# Side-chain replacements in a nanobody directed at a CdiI immunity protein

The target is a CdiI immunity protein domain-containing protein from Nocardioides.

Target sequence: MPRTPAFEQLGGAYFHQDWPYDFETPQDVVEDFFRDEPDAGPELLDQVEQLLAAGLTDDELGQAMQRAGFCLDPTGLGLTNRVWLEDLARLAREQIGQEPTSRG

Starting nanobody, numbered sequentially rather than by an antibody scheme: EVQLVESGGGLVQPGGSLRLSCAASDYTSSIRSMGWYRQAPGKGREFVAAILRSGSTYYADSVKGRFTISRDNSKNTVYLQMNSLRAEDTAVYYCAAFIYRGSWESYWGQGTQVTVSS

Backbone model:
């Protein structure tokens, strides 16, 4: 199988259906992901920025998250999907600033 | 069950300020976030601001830099400081709390009217 892209790895492997029992916030899940995948920042940021720039409605952004395997529904926390994805992009930028990436 | 009571709405001139409060009664440790939402006549309810249990805050683009959400550390009371108010901010403002119990559940206040008019 081809390697799973960063967004789909975050969604499918880290935002599993039980994540709210294990983590207080979605940001804690993202930090756990970057602990395991310290070089994933550039790919994740690129994927998230493409989604944010695609002219999608908030519902369509949520559908993209579900297709990537996320059991996170930001609206369940009272956020919009856009606001959450913007914060994810911020977290990815912070990760890039902390470690150089080998992905060029 | 969580009960929410909003206060602080009113009539204000453009450029003015208001501070909304939302008190949660009968609270347990289950609340993961609280937030403010608004509905203008003839429109859908829209996200304004939220604060997570961790203290992380989020804002709609339309209010960034003008509105600030905060929380009383010793109580489940959240505030919305609204500065530089505009006619477009006129709406009923609702407080909500969000809880995870195997699925996400939401609890809503009755709303408080904010009117920005000259």
């Amino acid at each position: 199988m081809p390697r799973t892209p960063a967004f789909e790895q975050l969604g499918g492997a880290y935002f599993h259906q039980d994540w709210p029992y294990d983590f207080e916030t979605p940001q804690d899940v993202v930090e756990d992901f970057f602990r395991d995948e310290p070089d994933a920042g550039p790919e994740l940021l690129d994927q998230v920025e493409q989604l944010l720039a695609a002219g999608l409605t908030d519902d369509e952004l949520g559908q993209a998250m579900q297709r990537a395997g996320f059991c996170l529904d930001p609206t369940g926390l009272g956020l919009t999907n856009r606001v959450w994805l913007e914060d994810l992009a911020r977290l990815a930028r912070e990760q890039i600033g902390q470690e150089p990436t080998s992905r060029g | 069950e969580v009960q929410l009571v909003e206060s602080g709405g009113g009539l204000v001139q453009p450029g003015g300020s208001l501070r909304l409060s939302c008190a949660a009664s009968d609270y347990t440790s289950s609340i993961r976030s609280m937030g403010w939402y608004r509905q203008a006549p003839g429109k859908g309810r829209e996200f304004v601001a939220a604060i997570l249990r961790s203290g992380s805050t989020y804002y709609a683009d339309s209010v960034k830099g003008r509105f600030t959400i905060s929380r009383d550390n010793s109580k489940n009371t959240v505030y919305l400081q609204m500065n530089s108010l505009r006619a477009e901010d006129t709406a009923v403002y609702y407080c909500a709390a969000f809880i995870y119990r195997g699925s996400w559940e939401s609890y809503w206040g009755q709303g408080t009217q904010v009117t920005v008019s000259s």

Every structure and every effect on binding described here comes from computation, not from experiment.

## S33P

The thing to know about S33P is that it is predicted to weaken the interaction with the target greatly. In the starting design, which serves as the reference, Ser33 of CDR1 rests against target Leu77 and hydrogen-bonds to its backbone. With proline, the candidate has no reliably modelled binding position. Proline has neither a hydroxyl nor a backbone NH to donate a hydrogen bond, and its ring may also distort the loop. Ser33 stays.

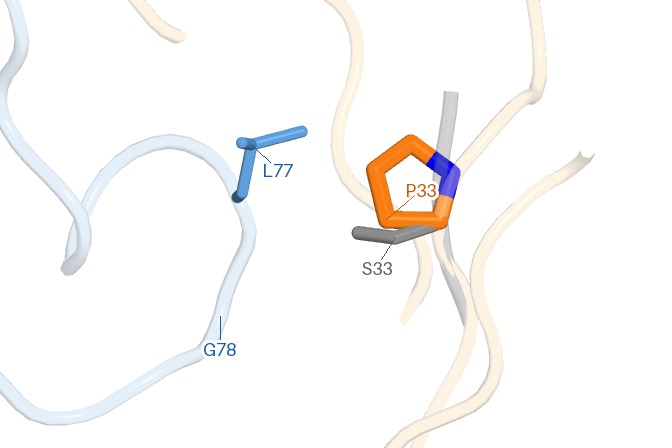
S33P is laid onto the reference pose beside target Leu77 and Gly78, with the old side chain gray, the new one orange and target residues blue. Only one of the repeated predictions is pictured each time, with dashes for its possible hydrogen bonds; only those that persist from model to model count as bonds in the text.

## W104Y

For W104Y, the computed consequence is that binding worsens sharply. Trp104 in CDR3 spans target Trp19, Pro20, Gly76 and Leu77, whereas tyrosine retains only Gly76. Elsewhere, binder Arg32 gains contact with target Leu77, and binder Tyr58 with target Trp84, but Arg32 loses its hydrogen bond to the target Pro20 backbone, and binder Phe98 and Tyr100 lose some packing. A single ring appears too small to cover the surface that the indole covers. The reference is unchanged.

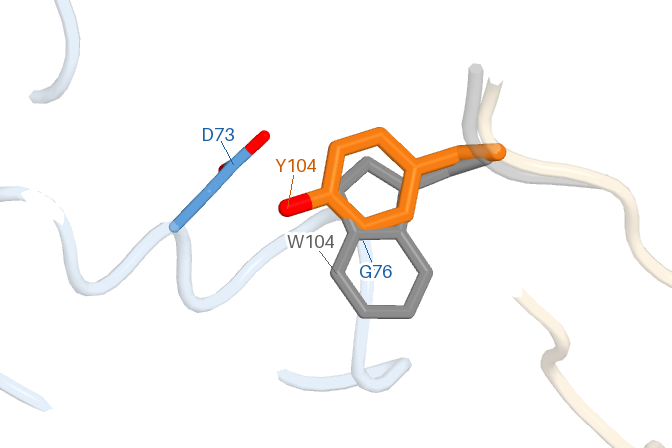
W104Y is shown near target Asp73 and Gly76, with the old binder laid onto the new pose.

## S56T and S103T

Introduced together, S56T and S103T are a predicted improvement for binding. Neither serine has a steady contact with the target. Thr56 in CDR2 now grazes target Gln27, while Thr103 in CDR3 still has no lasting partner. Branched threonine may restrict loop motion, but the contacts explain little, and neither replacement can be credited alone. This candidate becomes the reference.

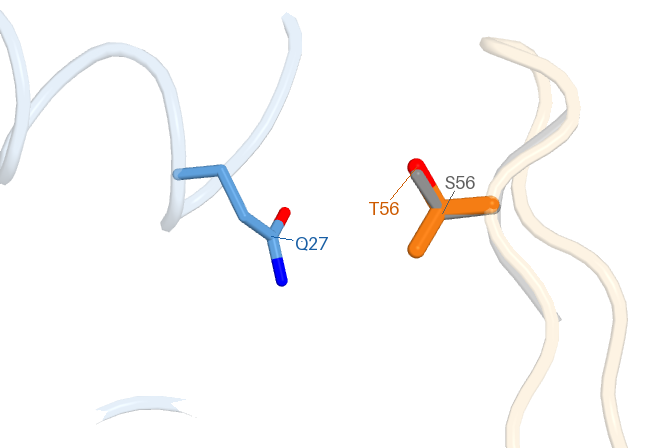
S56T is shown beside target Gln27.

## F98Y

If F98Y is made, binding is expected to be much poorer. Phe98 in CDR3 lies across target Gly76, Leu77 and Gly78, and tyrosine loses the Gly76 contact. Glycines let a ring approach the backbone closely, so an added hydroxyl may be hard to accommodate or to supply with a polar partner. Phe98 is retained.

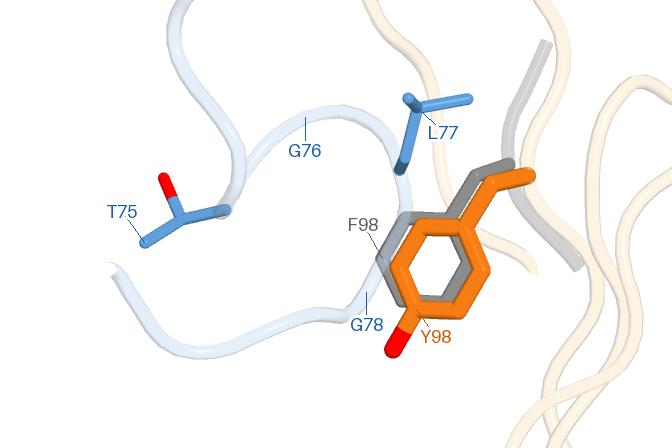
F98Y is shown against target Thr75, Gly76, Leu77 and Gly78.

## F98T

For the F98T candidate, modelled binding deteriorates severely. No dependable complex emerges, so the contacts of threonine cannot be described. Its short, polar side chain presumably cannot replace the flat face that binder Phe98 presents to target Gly76 through Gly78. Together with F98Y, this suggests a site suited to an unsubstituted aromatic ring, and the reference stands.

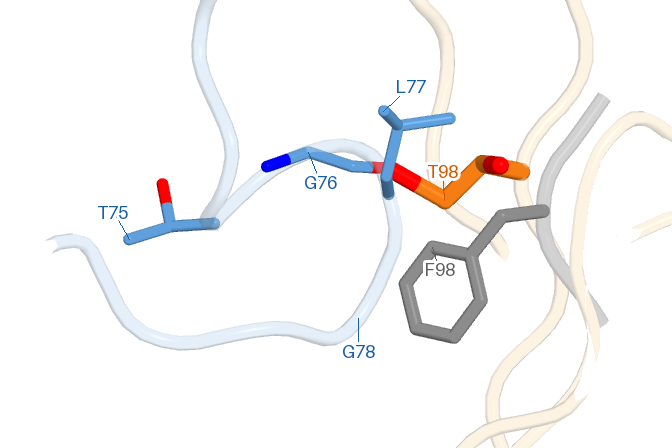
F98T is shown with the target stretch from Thr75 to Gly78.

## Y58L

With Y58L, predicted binding falls far below that of the reference. Tyr58 in CDR2 does two jobs: it packs against target Leu79, Val83 and Asp87, and it hydrogen-bonds to Asp87. The leucine candidate cannot be placed on the target with confidence. Leucine is hydrophobic but offers neither a flat ring nor a hydroxyl, so hydrophobicity alone seems insufficient. Tyr58 stays.

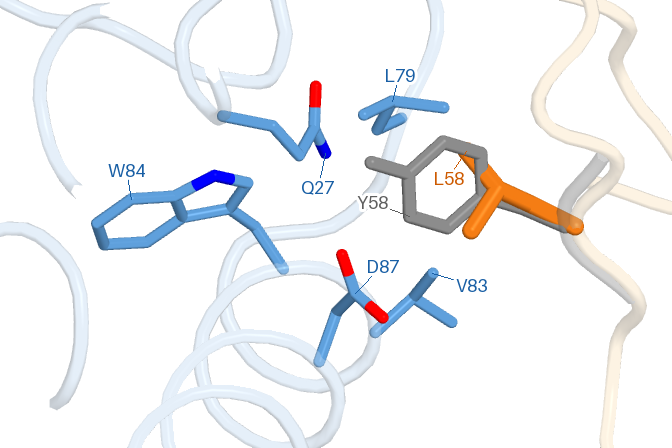
Y58L is laid onto the reference pose among target Gln27, Leu79, Val83, Trp84 and Asp87.

## R32L and Y100L

The thing to know about R32L with Y100L is that the pair greatly weakens the computed interaction. In CDR1, Arg32 hydrogen-bonds to the backbone of target Pro20, whereas Leu32 leans on target Leu77. In CDR3, Tyr100 covers target Pro20 and Tyr21, whereas Leu100 reaches only Pro20.

Binder Phe47 also loses contact with target Thr80, and binder Leu52 with target Thr25, suggesting a wider shift in the fit. The cost cannot be divided between the replacements, and neither is kept.

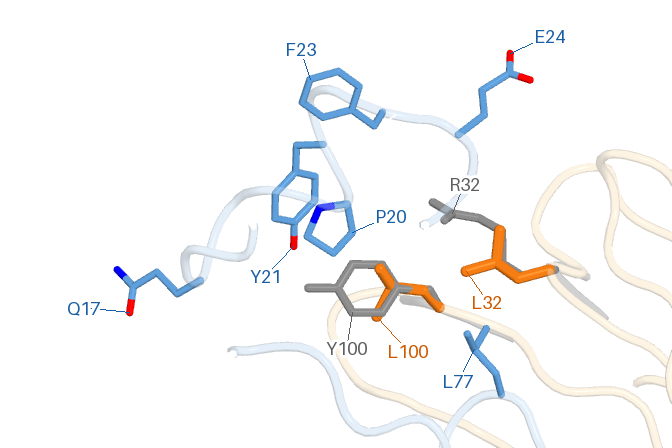
R32L and Y100L are shown with target residues including Pro20, Tyr21 and Leu77.

## Y100F

The predicted consequence of Y100F is that binding improves. Phe100 lies against target Pro20 and Tyr21 just as tyrosine does, so the contacts alone do not explain the gain. One plausible reading is that the ring does the useful work, while the hydroxyl, which makes no hydrogen bond to the target, is costly to remove from water. Y100F joins the two threonines in the reference.

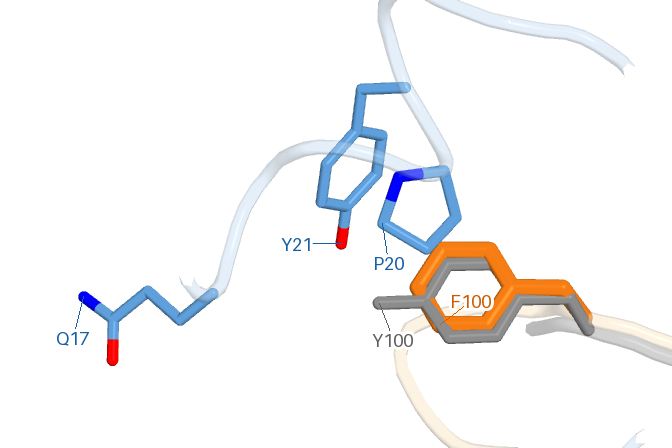
Y100F is shown beside target Gln17, Pro20 and Tyr21.

## S33R

Introduced into this binder, S33R is a major setback for predicted binding. Binder Ser33 sits close enough to hydrogen-bond to the backbone of target Leu77, and the arginine candidate finds no convincing bound arrangement. Arginine can donate hydrogen bonds too, but it is probably much too long for this close approach. The reference keeps serine.

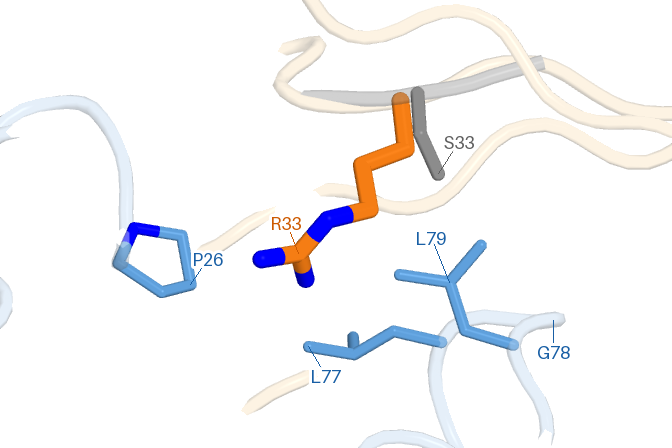
S33R is shown with target Pro26, Leu77, Gly78 and Leu79.

## F100V

If F100V is made, binding is expected to be far poorer. The ring of binder Phe100 meets target Pro20 and Tyr21, but with valine the geometry of the complex is uncertain. Valine is nonpolar, yet it branches close to the backbone and probably lacks the reach to cover those target rings. Phe100 remains.

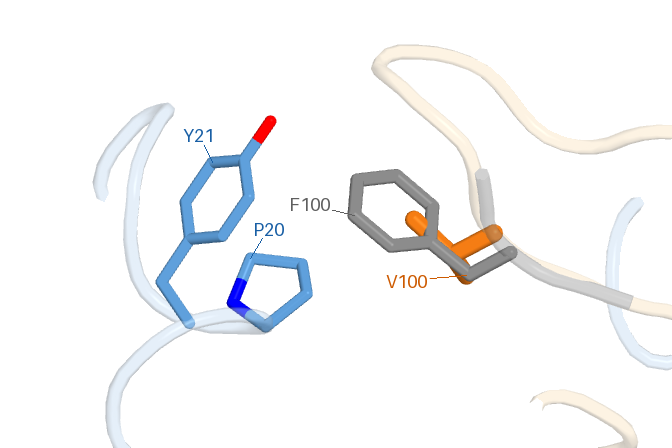
F100V is shown beside target Pro20 and Tyr21.

## F100L

For the F100L candidate, computed binding deteriorates, though less than with valine. Leucine preserves contact with target Pro20 and Tyr21. However, binder Trp104 loses its packing with target Trp19 and Pro20, and binder Arg32 loses a hydrogen bond that it makes to the target Phe23 backbone in the reference. The aromatic ring may therefore help seat neighbouring side chains, and it is retained.

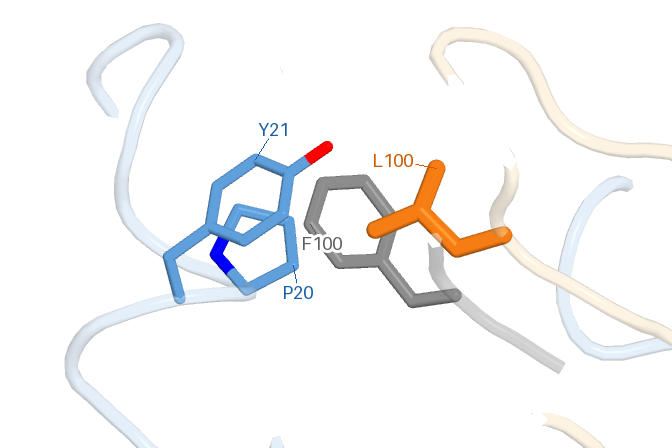
F100L is shown with target Pro20 and Tyr21.

## S33V and T103G

With S33V and T103G, predicted binding declines relative to the reference. Val33 only brushes target Leu77 and lacks the hydrogen bond that serine makes to its backbone, while binder Phe98 loses contact with target Gly76. Gly103, like threonine, has no steady target contact, although it could loosen CDR3. The lost hydrogen bond is a plausible cause, but the pair does not isolate it. Both replacements are dropped.

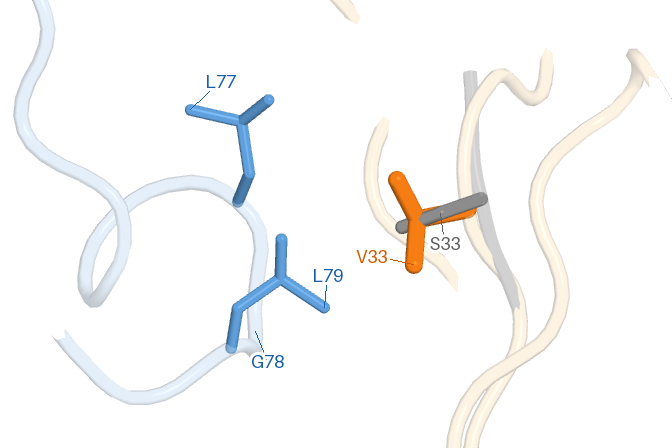
S33V is shown beside target Leu77, Gly78 and Leu79.

## Y58K

The thing to know about Y58K is that it is predicted to weaken the interaction drastically. Lysine could in principle pair with target Asp87, the hydrogen-bond partner of binder Tyr58, but no trustworthy complex is obtained. As with leucine, the likely problem is the loss of a rigid ring that covers target Leu79 and Val83 while positioning a polar group. The reference is unchanged.

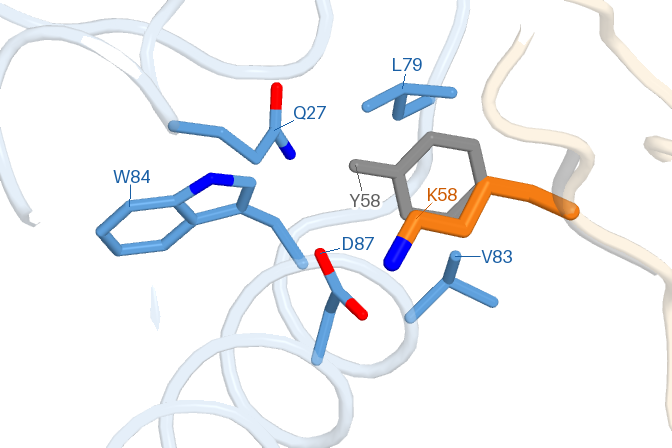
Y58K is laid onto the reference pose near target Gln27, Leu79, Val83, Trp84 and Asp87.

## R32Y

For R32Y, the modelled consequence is that binding worsens greatly. Binder Arg32 hydrogen-bonds to the backbone of target Pro20 and Phe23. Tyrosine instead packs against target Trp19, Glu24 and Thr25 and bonds to the backbone of the latter two.

Meanwhile, binder Ser33 loses packing with target Leu77, binder Phe98 loses target Gly76, and binder Arg53 loses its salt bridge to target Glu24. The new local contacts seem to come at the expense of the surrounding fit. Arg32 stays.

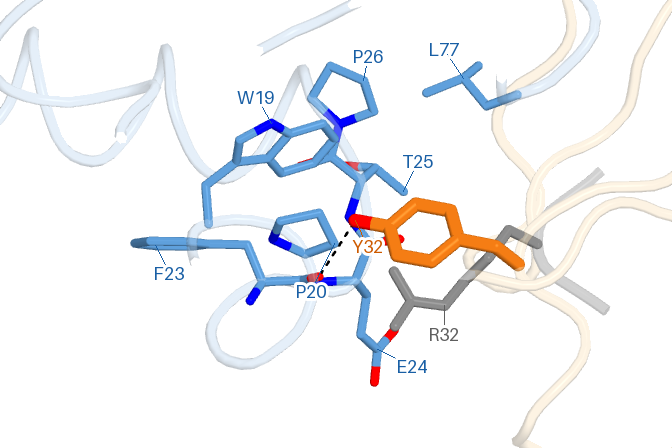
R32Y is shown among target residues including Trp19, Pro20, Phe23, Glu24 and Thr25.

## S33F

Introduced into the reference, S33F is a large setback for computed binding, and the candidate has no well-defined position on the target. The phenyl group cannot reproduce the hydrogen bond from serine to the target Leu77 backbone and probably crowds the site. The proline, arginine and valine candidates are likewise consistent with a need for a small polar residue, so Ser33 is kept.

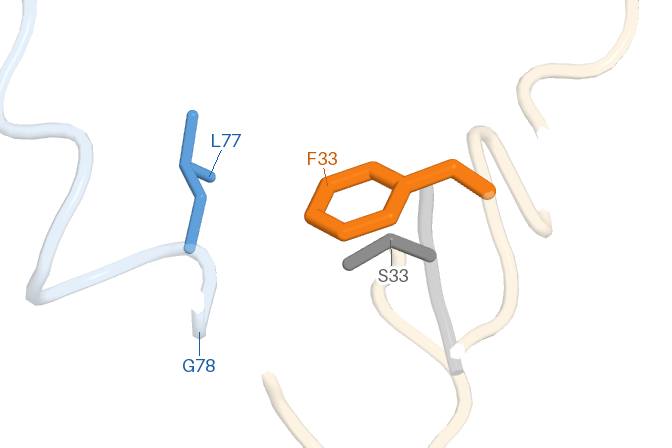
S33F is shown beside target Leu77 and Gly78.

## R32T and L52G

If R32T and L52G are made together, binding is predicted to be much poorer. In the reference, Arg32 reaches the backbone of target Pro20 and Phe23, and Leu52 in CDR2 rests on target Thr25. The candidate's placement is too uncertain to assign new contacts. Shortening both side chains plausibly removes these supports, though their separate effects are unknown. Neither replacement is carried forward.

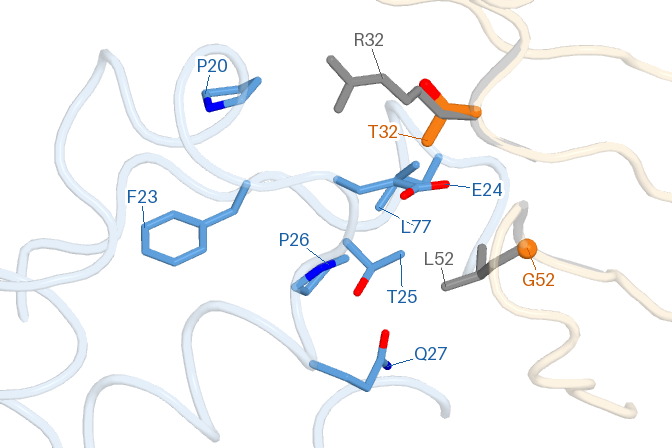
R32T and L52G are laid onto the reference pose near target residues including Pro20, Phe23 and Thr25.

## R53S

For the R53S candidate, predicted binding improves. Arg53 in CDR2 lies against target Glu24 and forms a salt bridge with it, whereas serine makes a hydrogen bond to the same residue. A salt bridge is not automatically the better interaction, since charged groups must shed water and a long side chain must give up motion. Serine may engage the glutamate at lower cost. This candidate becomes the reference.

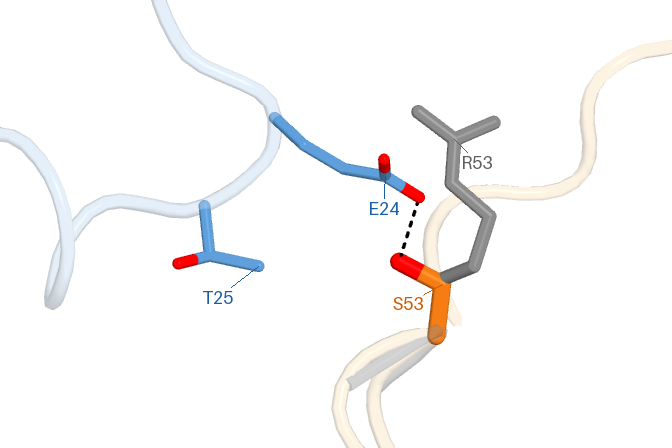
R53S is shown beside target Glu24 and Thr25.

## Y58H and W104N

With Y58H and W104N, computed binding deteriorates steeply against the reference. His58 preserves packing with target Leu79, Val83 and Asp87 but loses the Asp87 hydrogen bond. Asn104 touches target Gly76 and gives up Trp19, Pro20 and Leu77. Binder Arg32 also loses its bond to the target Phe23 backbone, and binder Phe47 its contact with target Thr80. Either smaller side chain could contribute, and both replacements are discarded.

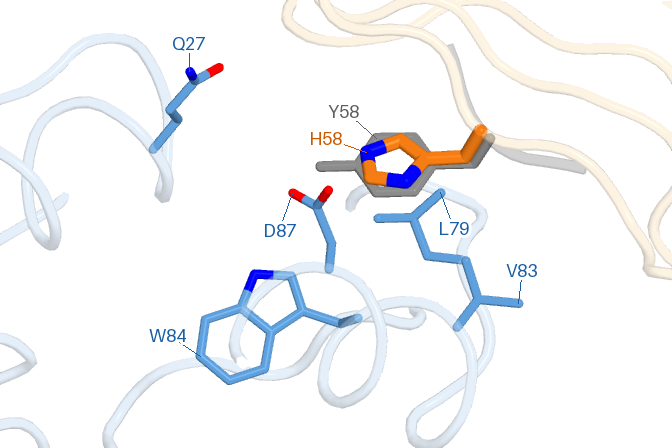
Y58H is shown among target Gln27, Leu79, Val83, Trp84 and Asp87.

## S56T, S103T, Y100F and R53S together

The best design carries R53S, S56T, Y100F and S103T. Its interface is modelled with confidence, and its predicted binding is far better than that of the starting nanobody.

Final sequence: EVQLVESGGGLVQPGGSLRLSCAASDYTSSIRSMGWYRQAPGKGREFVAAILSSGTTYYADSVKGRFTISRDNSKNTVYLQMNSLRAEDTAVYYCAAFIFRGTWESYWGQGTQVTVSS

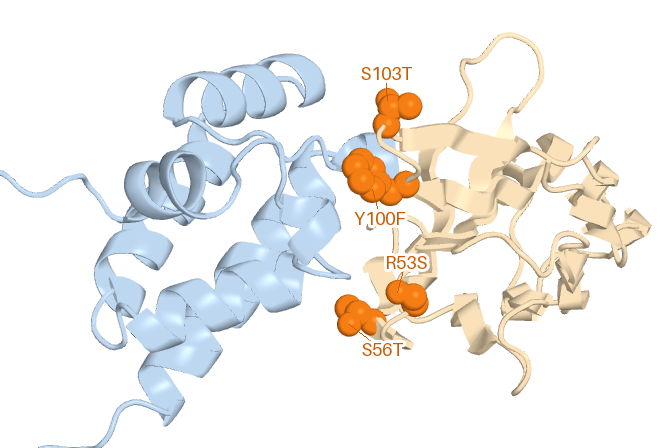
The whole final complex is shown with the target pale blue, the binder pale orange and the side chains from R53S, S56T, Y100F and S103T as orange spheres.

## What this target wants from a binder

The predictions favor an aromatic CDR3 surface, with Phe98 over target Gly76 through Gly78, Phe100 against target Pro20 and Tyr21, and Trp104 bridging the two regions. At binder position 58 they favor tyrosine, which covers target Leu79 and Val83 and bonds to Asp87. Framework Tyr37 and Phe47 extend the interface over target Gly78 through Thr80 and Val83, although no candidate tests them.

The favored polar contacts appear to depend on reach: long Arg32 for the backbone of target Pro20, Phe23 and Glu24, small Ser33 for the backbone of target Leu77, and serine rather than arginine at position 53 for target Glu24. Threonines at binder positions 56 and 103 are supported only as a pair.

The predictions argue against proline or bulk at binder position 33, smaller or nonaromatic substitutes for the rings at 58, 98, 100 and 104, and ring hydroxyls at 98 and 100. They also disfavor trading the backbone hydrogen bonds of Arg32 for new contacts that disturb the rest of the interface.